# Side-chain swaps in a nanobody against a Roadblock/LAMTOR2 domain

The target is a Roadblock/LAMTOR2 domain-containing protein from Methanosarcinales.

Target sequence: MVLPKEGGLTKSDELKSVLKDIELIGDIQASSIVSKDGLMMVSDCTGNVDADLIGAMVAMLIRSAGHVVEELQKGGVEYLLLHTESGDILIMNVCSGAILCVVTDKYENLGLTIVGMKKASDKIKNILGG

Starting nanobody, numbered sequentially along the chain: QVQLQESGGGLVQAGGSLRLSCAASGSIPSNNFTGWYRQAPGKEREFVAAISNDGSTDYADSVKGRFTISRDNAKNTVYLQMNSLKPEDTAVYYCAVFNIGPNGKSYWGQGTQVTVSS

Co-folded model of the target and the binder:
Amino acid sequence: MVLPKEGGLTKSDELKSVLKDIELIGDIQASSIVSKDGLMMVSDCTGNVDADLIGAMVAMLIRSAGHVVEELQKGGVEYLLLHTESGDILIMNVCSGAILCVVTDKYENLGLTIVGMKKASDKIKNILGG
Amino acid sequence: QVQLQESGGGLVQAGGSLRLSCAASGSIPSNNFTGWYRQAPGKEREFVAAISNDGSTDYADSVKGRFTISRDNAKNTVYLQMNSLKPEDTAVYYCAVFNIGPNGKSYWGQGTQVTVSS
């Protein structure tokens, strides 16, 4: 049987697949894509987490970091690393409309996580057309 | 637990001003921030302005210099002063309160229409 297309994946499905690929690294506790306006686009996390709250906080953090780097004349923010007592939180500018957030529960895969997020960023840009 | 009531929307000519109010009631934890968002027909909801519990403010680039967010803690009310209004500011404006903490949640108002005519 020739594999029929169901009309293709939605953008939401394609973005979710990108998150699943990042999570193959193995230490990823949660991942999400948030609009620059702080609205959750897709997420892959467990638990009862208020997506609008998390999205708003993530967007606020990266906007504040943007002000700091602008004041210090360092250009734009590529990513934030919050090194916590129980893992890392990475918040990466993907494109003008999206922010990629990844939470880890350990530290030893940080380099792989950053590389994976950069690759994911390229895929997200292609999906969103920008 | 938190109820939000927006008011102050309406019809205004380009160059005019409006002040929106977001009155909050119910159990409002001290660690919160309040934001204004807007949604024009056929577009995604977008961020406009936010004010944190310490009084720090942030604005979208498109409204910076024209809009001012402020808070009256005695009235549990957040205001958005909108000056130099443009037709592209036409939207339904929503306020949201984001309570931070172990039971953190977001609360949204029902919105108030702002229409800016040319």

All structures and binding effects described here are predicted by a model, and none is an experimental observation.

## CDR3 and the neighbouring loops

The first mutant changes the nanobody's asparagine 99 to leucine and serine 106 to threonine, both in CDR3, and is expected to be a stronger binder than the starting design. Position 99 only grazes target Leu53 in either form. Thr106 keeps serine's hydrogen bonds to target Asp50, while adding packing against target Asp52 and a hydrogen bond to the backbone of target Leu53. Threonine is thus the likelier contributor, although neither swap is isolated. This mutant becomes the template, the best design so far, on which further swaps are made.

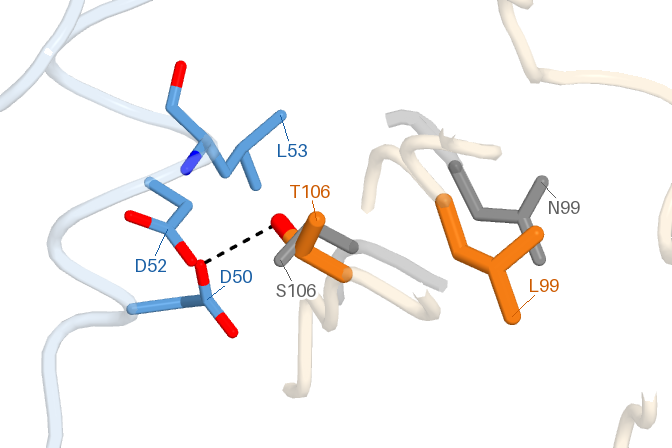
Serine 106 to threonine and asparagine 99 to leucine beside target Asp50, Asp52 and Leu53, with old side chains gray, new ones orange and target residues blue. Dashes in these pictures mark polar contacts in a single prediction; the description keeps to bonds found in a majority of the models.

Swapping phenylalanine 33 to valine in CDR1 is expected to give a much weaker binder. The ring lies across a hydrophobic, helical patch of the target formed by Leu53, Ala56, Met57 and Met60, and with valine no reliable complex is predicted. Hydrophobicity alone seems insufficient, probably because valine is too small to span the patch.

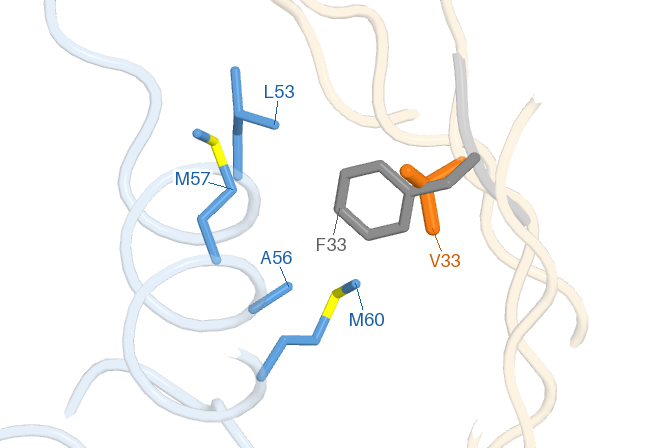
Phenylalanine 33 to valine, superimposed on the template's pose, with target Leu53, Ala56, Met57 and Met60.

With serine 52 to lysine in CDR2 and glycine 104 to proline in CDR3, the nanobody is expected to be a far weaker binder. Lys52 rests against target Met60, which serine hardly reaches, and Pro104 packs against target Asn48 and Asp50, where glycine skims Asp50 and Leu53. These closer contacts do not explain the loss, though a charge beside methionine or a stiffened loop could be costly.

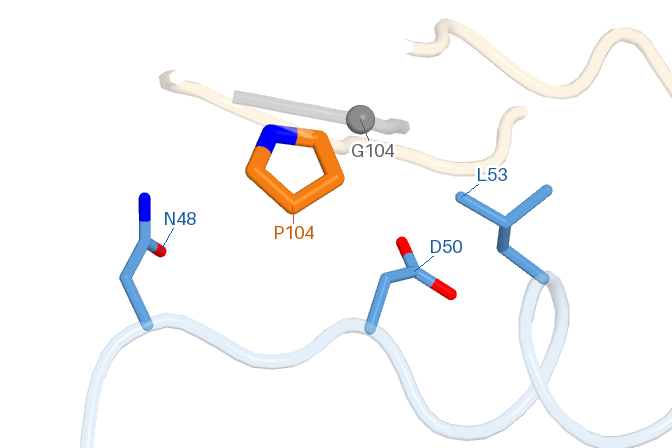
Glycine 104 to proline near target Asn48, Asp50 and Leu53.

The next mutant combines phenylalanine 33 to lysine with the CDR3 swaps phenylalanine 98 to isoleucine, leucine 99 to arginine and threonine 106 to serine. It is expected to be a much weaker binder and cannot be placed on the target with confidence. In the template, Phe98 covers target Asp52, Leu53 and Ala56, adjoining the surface under Phe33. Removing both rings while bringing positive charges near target Leu53 plausibly disrupts this hydrophobic core.

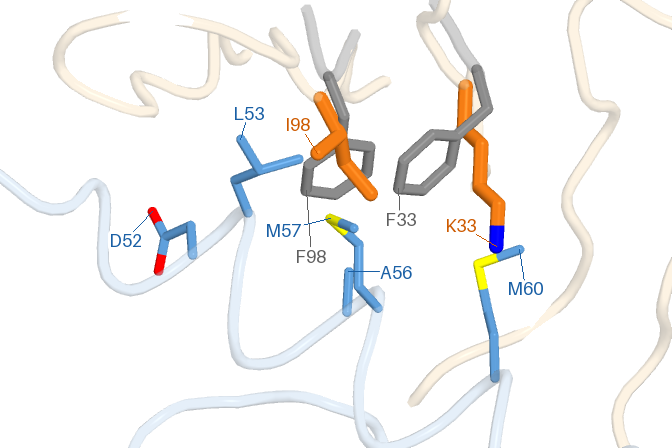
Phenylalanine 33 to lysine and phenylalanine 98 to isoleucine, laid onto the template's pose, with target Asp52, Leu53, Ala56, Met57 and Met60.

## CDR2 and the target helix

Changing aspartate 58 to asparagine in CDR2 and lysine 105 to valine in CDR3 is expected to make a far weaker binder, with no dependable bound arrangement. Asp58 forms a salt bridge with target Arg63, whereas Lys105 only brushes target Asp50 and Leu53. Asparagine has aspartate's size without its charge, so losing the bridge is a reasonable explanation, but the second swap may also matter.

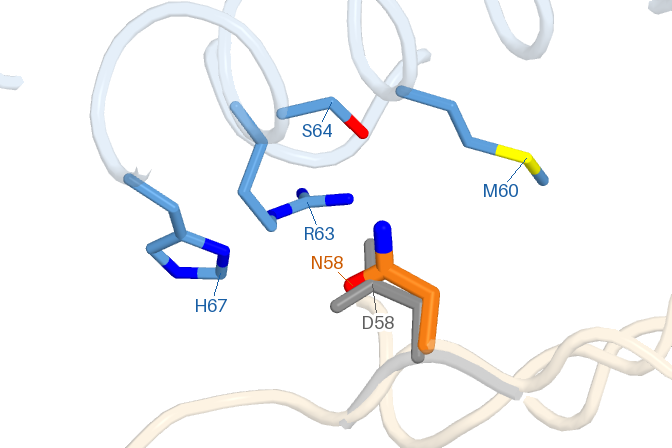
Aspartate 58 to asparagine beside target Met60, Arg63, Ser64 and His67.

A mutant carrying phenylalanine 33 to aspartate and lysine 105 to arginine is expected to be a much weaker binder. Its position on the target is unresolved. Arginine preserves the charge at a peripheral site, so suspicion falls on Asp33, which offers a small, strongly hydrated carboxylate to the nonpolar patch that the ring otherwise covers.

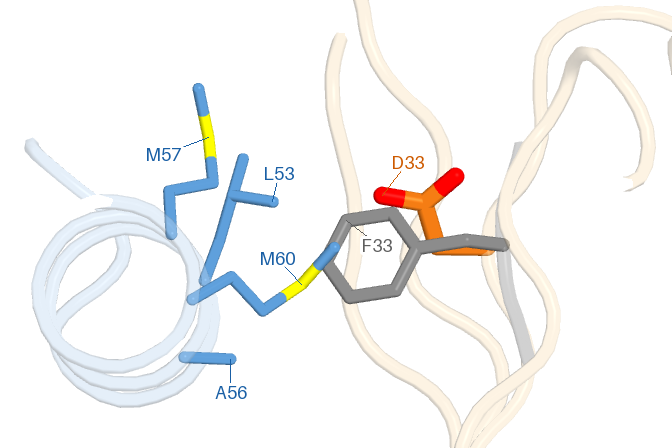
Phenylalanine 33 to aspartate, overlaid on the template's pose, facing target Leu53, Ala56, Met57 and Met60.

When aspartate 58 to glutamate accompanies glycine 104 to proline, a far weaker binder is expected, and no convincing complex emerges. Glutamate retains the charge that pairs with target Arg63, though its extra length might misalign the pair. Because Pro104 also appears in an earlier unfavorable mutant, this result cannot show whether glutamate itself is tolerated.

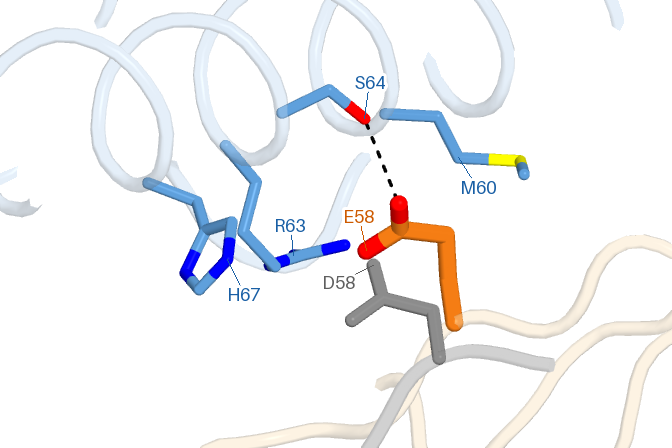
Aspartate 58 to glutamate with target Met60, Arg63, Ser64 and His67.

Serine 56 to phenylalanine, alone in CDR2, is expected to yield a stronger binder. Serine makes no lasting contact with the target, while the ring reaches lightly to target Met60 and Ser64. It probably extends the hydrophobic cover over a methionine already met by the binder's Phe33. Phe56 joins Leu99 and Thr106 in the template.

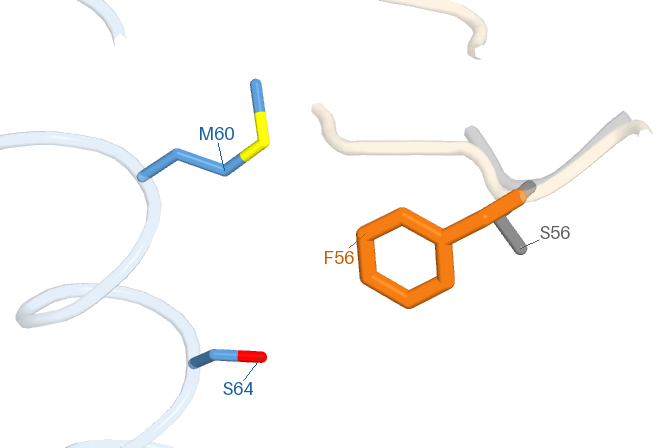
Serine 56 to phenylalanine next to target Met60 and Ser64.

## The loops around target Leu53 and Met60

Pairing alanine 50 to methionine in CDR2 with glycine 104 to lysine is expected to produce a much weaker binder than this template. Met50 turns a glancing contact with target Met60 into packing. Lys104 lies against target Asn48 and Leu53 and hydrogen bonds to the Asn48 backbone. The added contacts leave the outcome unexplained, although larger side chains might crowd either site.

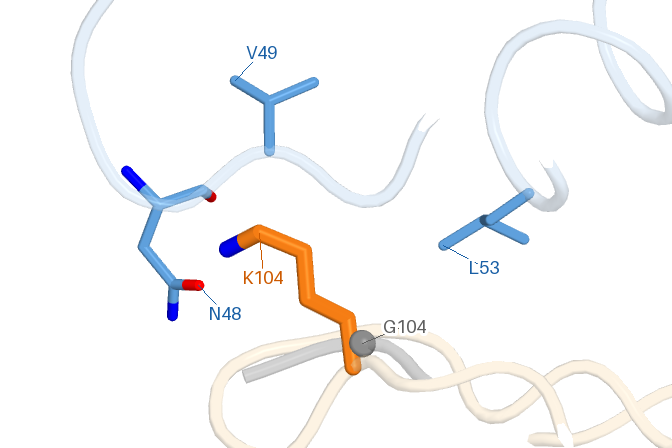
Glycine 104 to lysine beside target Asn48, Val49 and Leu53.

Within CDR3, glycine 104 to arginine and threonine 106 to valine give a mutant expected to be a far weaker binder. No trustworthy pose is found. Valine resembles threonine in shape but has no hydroxyl for the hydrogen-bond network around target Asp50 and Leu53. That loss, the bulk of arginine in place of glycine, or both could be responsible.

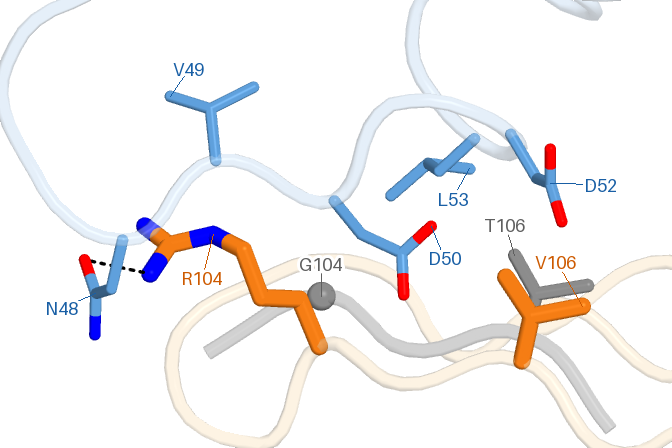
Threonine 106 to valine and glycine 104 to arginine among target Asn48, Val49, Asp50, Asp52 and Leu53.

Another mutant spans all three loops, with phenylalanine 33 to serine, aspartate 58 to tryptophan, leucine 99 to isoleucine and isoleucine 100 to serine. It is expected to be a much weaker binder, and its docking is uncertain. Leu99 and Ile100 make only marginal contacts in the template, so the likelier causes are removal of the ring over the hydrophobic patch and of the charge facing target Arg63.

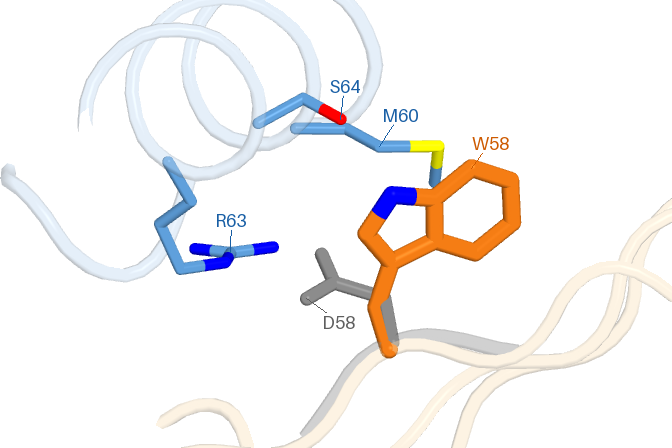
Aspartate 58 to tryptophan, placed on the template's pose, with target Met60, Arg63 and Ser64.

For phenylalanine 98 to arginine on its own, the expectation is a far weaker binder without a well-defined complex. Arginine might seem a natural partner for target Asp52, but the ring it replaces also rests on target Leu53 and Ala56. The site appears to need nonpolar surface more than a complementary charge.

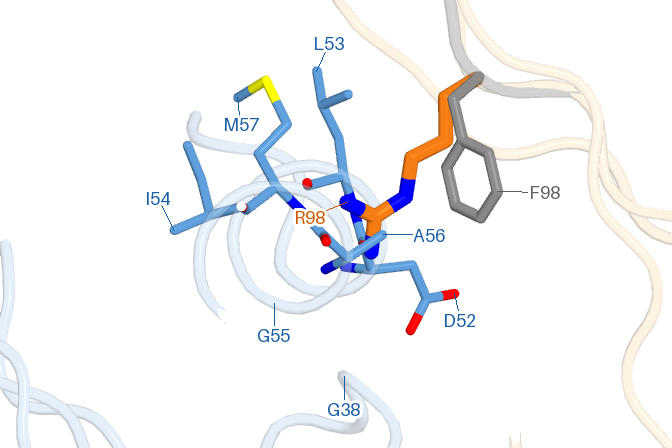
Phenylalanine 98 to arginine, superimposed on the template's pose, with target residues including Asp52, Leu53 and Ala56.

Proline 29 to serine in CDR1, threonine 57 to leucine and tyrosine 59 to phenylalanine in CDR2, and isoleucine 100 to valine in CDR3 together are expected to make a stronger binder. Positions 29 and 57 have no persistent target contact before or after. Phe59 gains a faint touch on target Arg63, and Val100 still grazes target Leu53 but no longer Met57. These small differences neither explain the gain nor single out a swap, and all four enter the template.

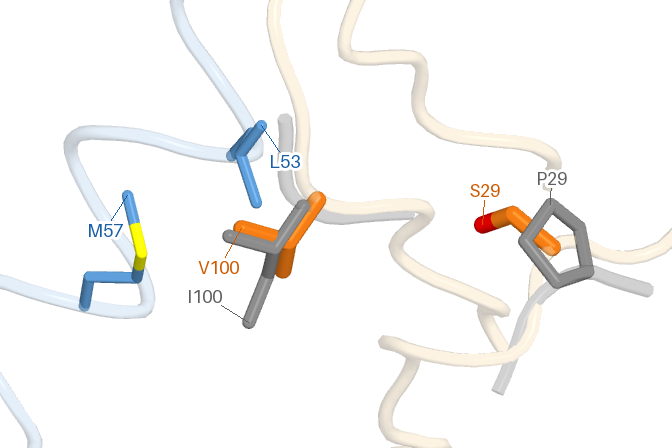
Isoleucine 100 to valine and proline 29 to serine, shown with target Leu53 and Met57.

## The hydrophobic patch and its rim

Combining phenylalanine 56 to glycine, aspartate 58 to isoleucine, phenylalanine 98 to histidine and valine 100 to proline is expected to give a much weaker binder, which the model cannot seat reliably. The swaps remove a ring that now packs against target Met60, eliminate the charge paired with target Arg63, and put a more polar ring at position 98. Proline may also reshape CDR3, and these effects cannot be separated.

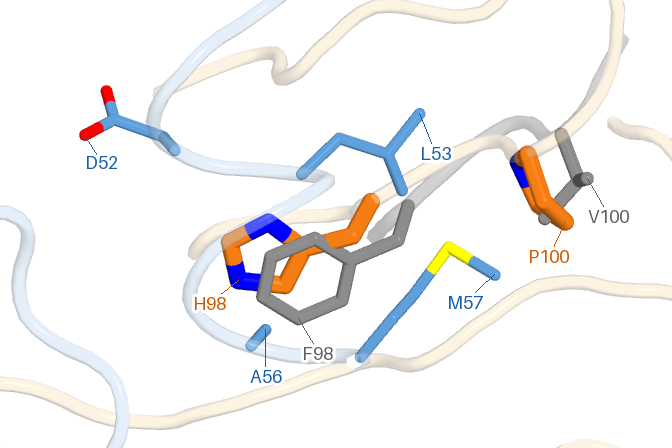
Phenylalanine 98 to histidine and valine 100 to proline near target Asp52, Leu53, Ala56 and Met57.

The mutant with phenylalanine 56 to leucine and glycine 104 to glutamate is expected to be a weaker binder. Leu56 does not maintain the ring's contact with target Met60. Glu104 packs against target Asp50 and Leu53 and hydrogen bonds to the Asp50 backbone, but also brings negative charge toward an acidic residue. Either that charge or the lost packing could outweigh the new contacts.

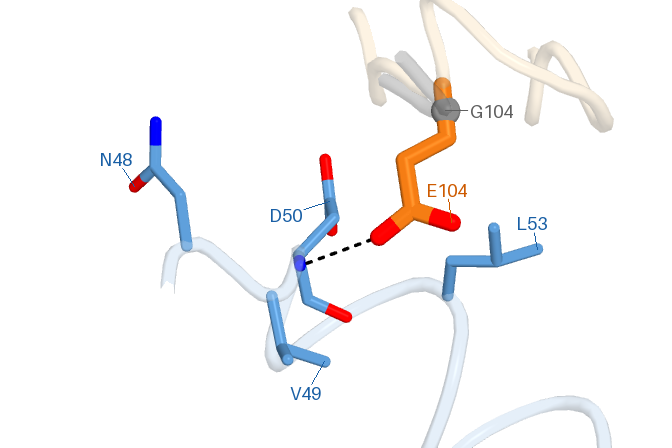
Glycine 104 to glutamate beside target Asn48, Val49, Asp50 and Leu53.

With valine 100 to leucine and glycine 104 to asparagine, a weaker binder is expected. Leu100 sits more fully against target Leu53, and Asn104 meets target Val49 and Leu53 while hydrogen bonding to the Asp50 backbone. Elsewhere, however, Thr106 loses its backbone hydrogen bond to target Asp50, and framework Trp108 loses its packing on target Asp52. The local gains seem to come at the expense of more useful contacts further along the chain.

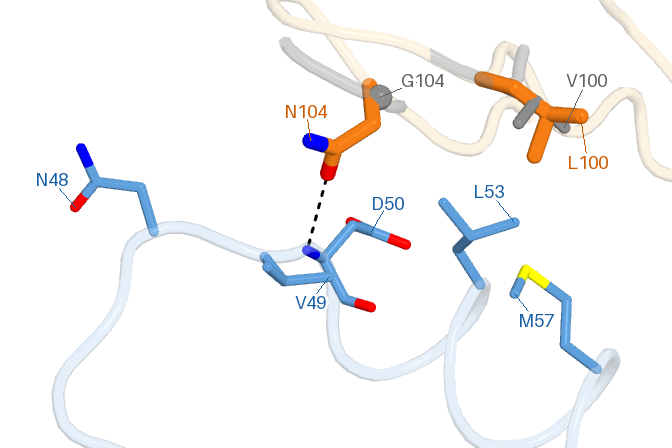
Glycine 104 to asparagine and valine 100 to leucine with target Asn48, Val49, Asp50, Leu53 and Met57.

Swapping only phenylalanine 98 to methionine is expected to make a weaker binder. Methionine retains packing on target Leu53 and Ala56 but gives up the contact with target Asp52. The penalty is milder than with arginine, suggesting that a flexible nonpolar chain does part of the job and the broad ring fills the site better.

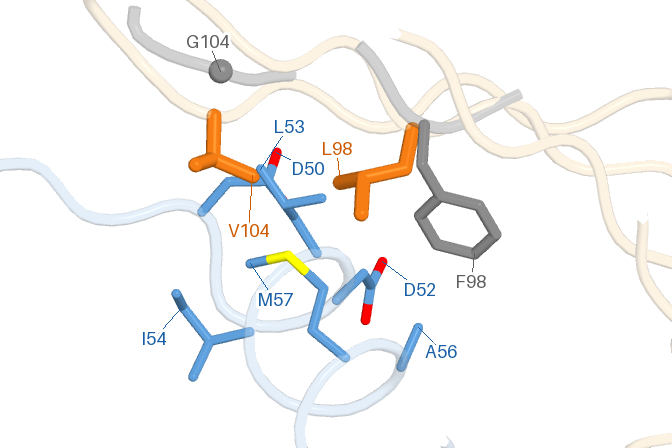
Phenylalanine 98 to leucine and glycine 104 to valine, laid onto the template's pose, with target residues including Asp50, Asp52, Leu53 and Ala56.



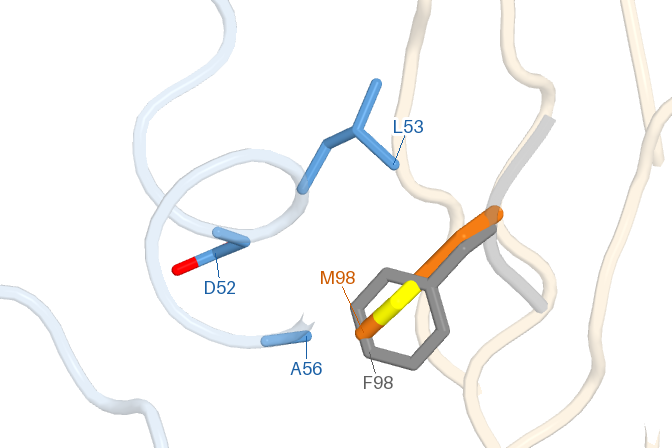
Phenylalanine 98 to methionine against target Asp52, Leu53 and Ala56.

Immediately before that single swap, the same template receives phenylalanine 56 to tryptophan, aspartate 58 to proline, phenylalanine 98 to leucine and glycine 104 to valine. This mutant is expected to be a far weaker binder and has no credible bound structure. It lacks both the carboxylate facing target Arg63 and the ring over target Leu53 and Ala56, so it says little about tryptophan at position 56.

## The interface as a whole

The best design is the template carrying Ser29, Phe56, Leu57, Phe59, Leu99, Val100 and Thr106. It is expected to be a much stronger binder than the starting nanobody, and its interface is predicted with confidence.

Final sequence: QVQLQESGGGLVQAGGSLRLSCAASGSISSNNFTGWYRQAPGKEREFVAAISNDGFLDFADSVKGRFTISRDNAKNTVYLQMNSLKPEDTAVYYCAVFLVGPNGKTYWGQGTQVTVSS

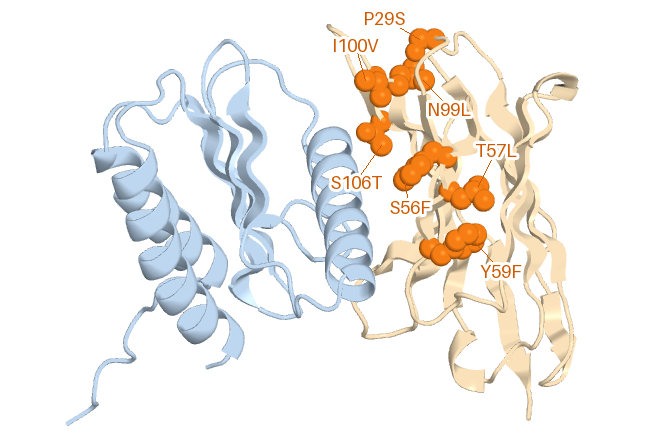
The whole final complex, with the target pale blue, the binder pale orange and side chains that differ from the start as orange spheres.

The predictions favor aromatic cover of the target's helical patch at Leu53, Ala56, Met57 and Met60. The binder's Phe33 and Phe98 supply most of it, and Phe56 extends it at the rim, each supported by a single-swap comparison.

Around this core, the predictions favor Asp58 opposite target Arg63 and Thr106 beside target Asp50, although neither position is varied alone. The framework also takes part: Trp108 meets target Asp52, Phe47 meets target Asp37 and Arg63, Arg45 rests on target Leu39, and Lys64 hydrogen bonds to target His67.

The predictions disfavor small or charged replacements for the core rings. They also suggest keeping Gly104, since every mutant that replaces it is expected to be weaker, though always alongside other swaps. Extra contacts at the edge are no guarantee of stronger predicted binding, especially when the existing packing and hydrogen bonds give way.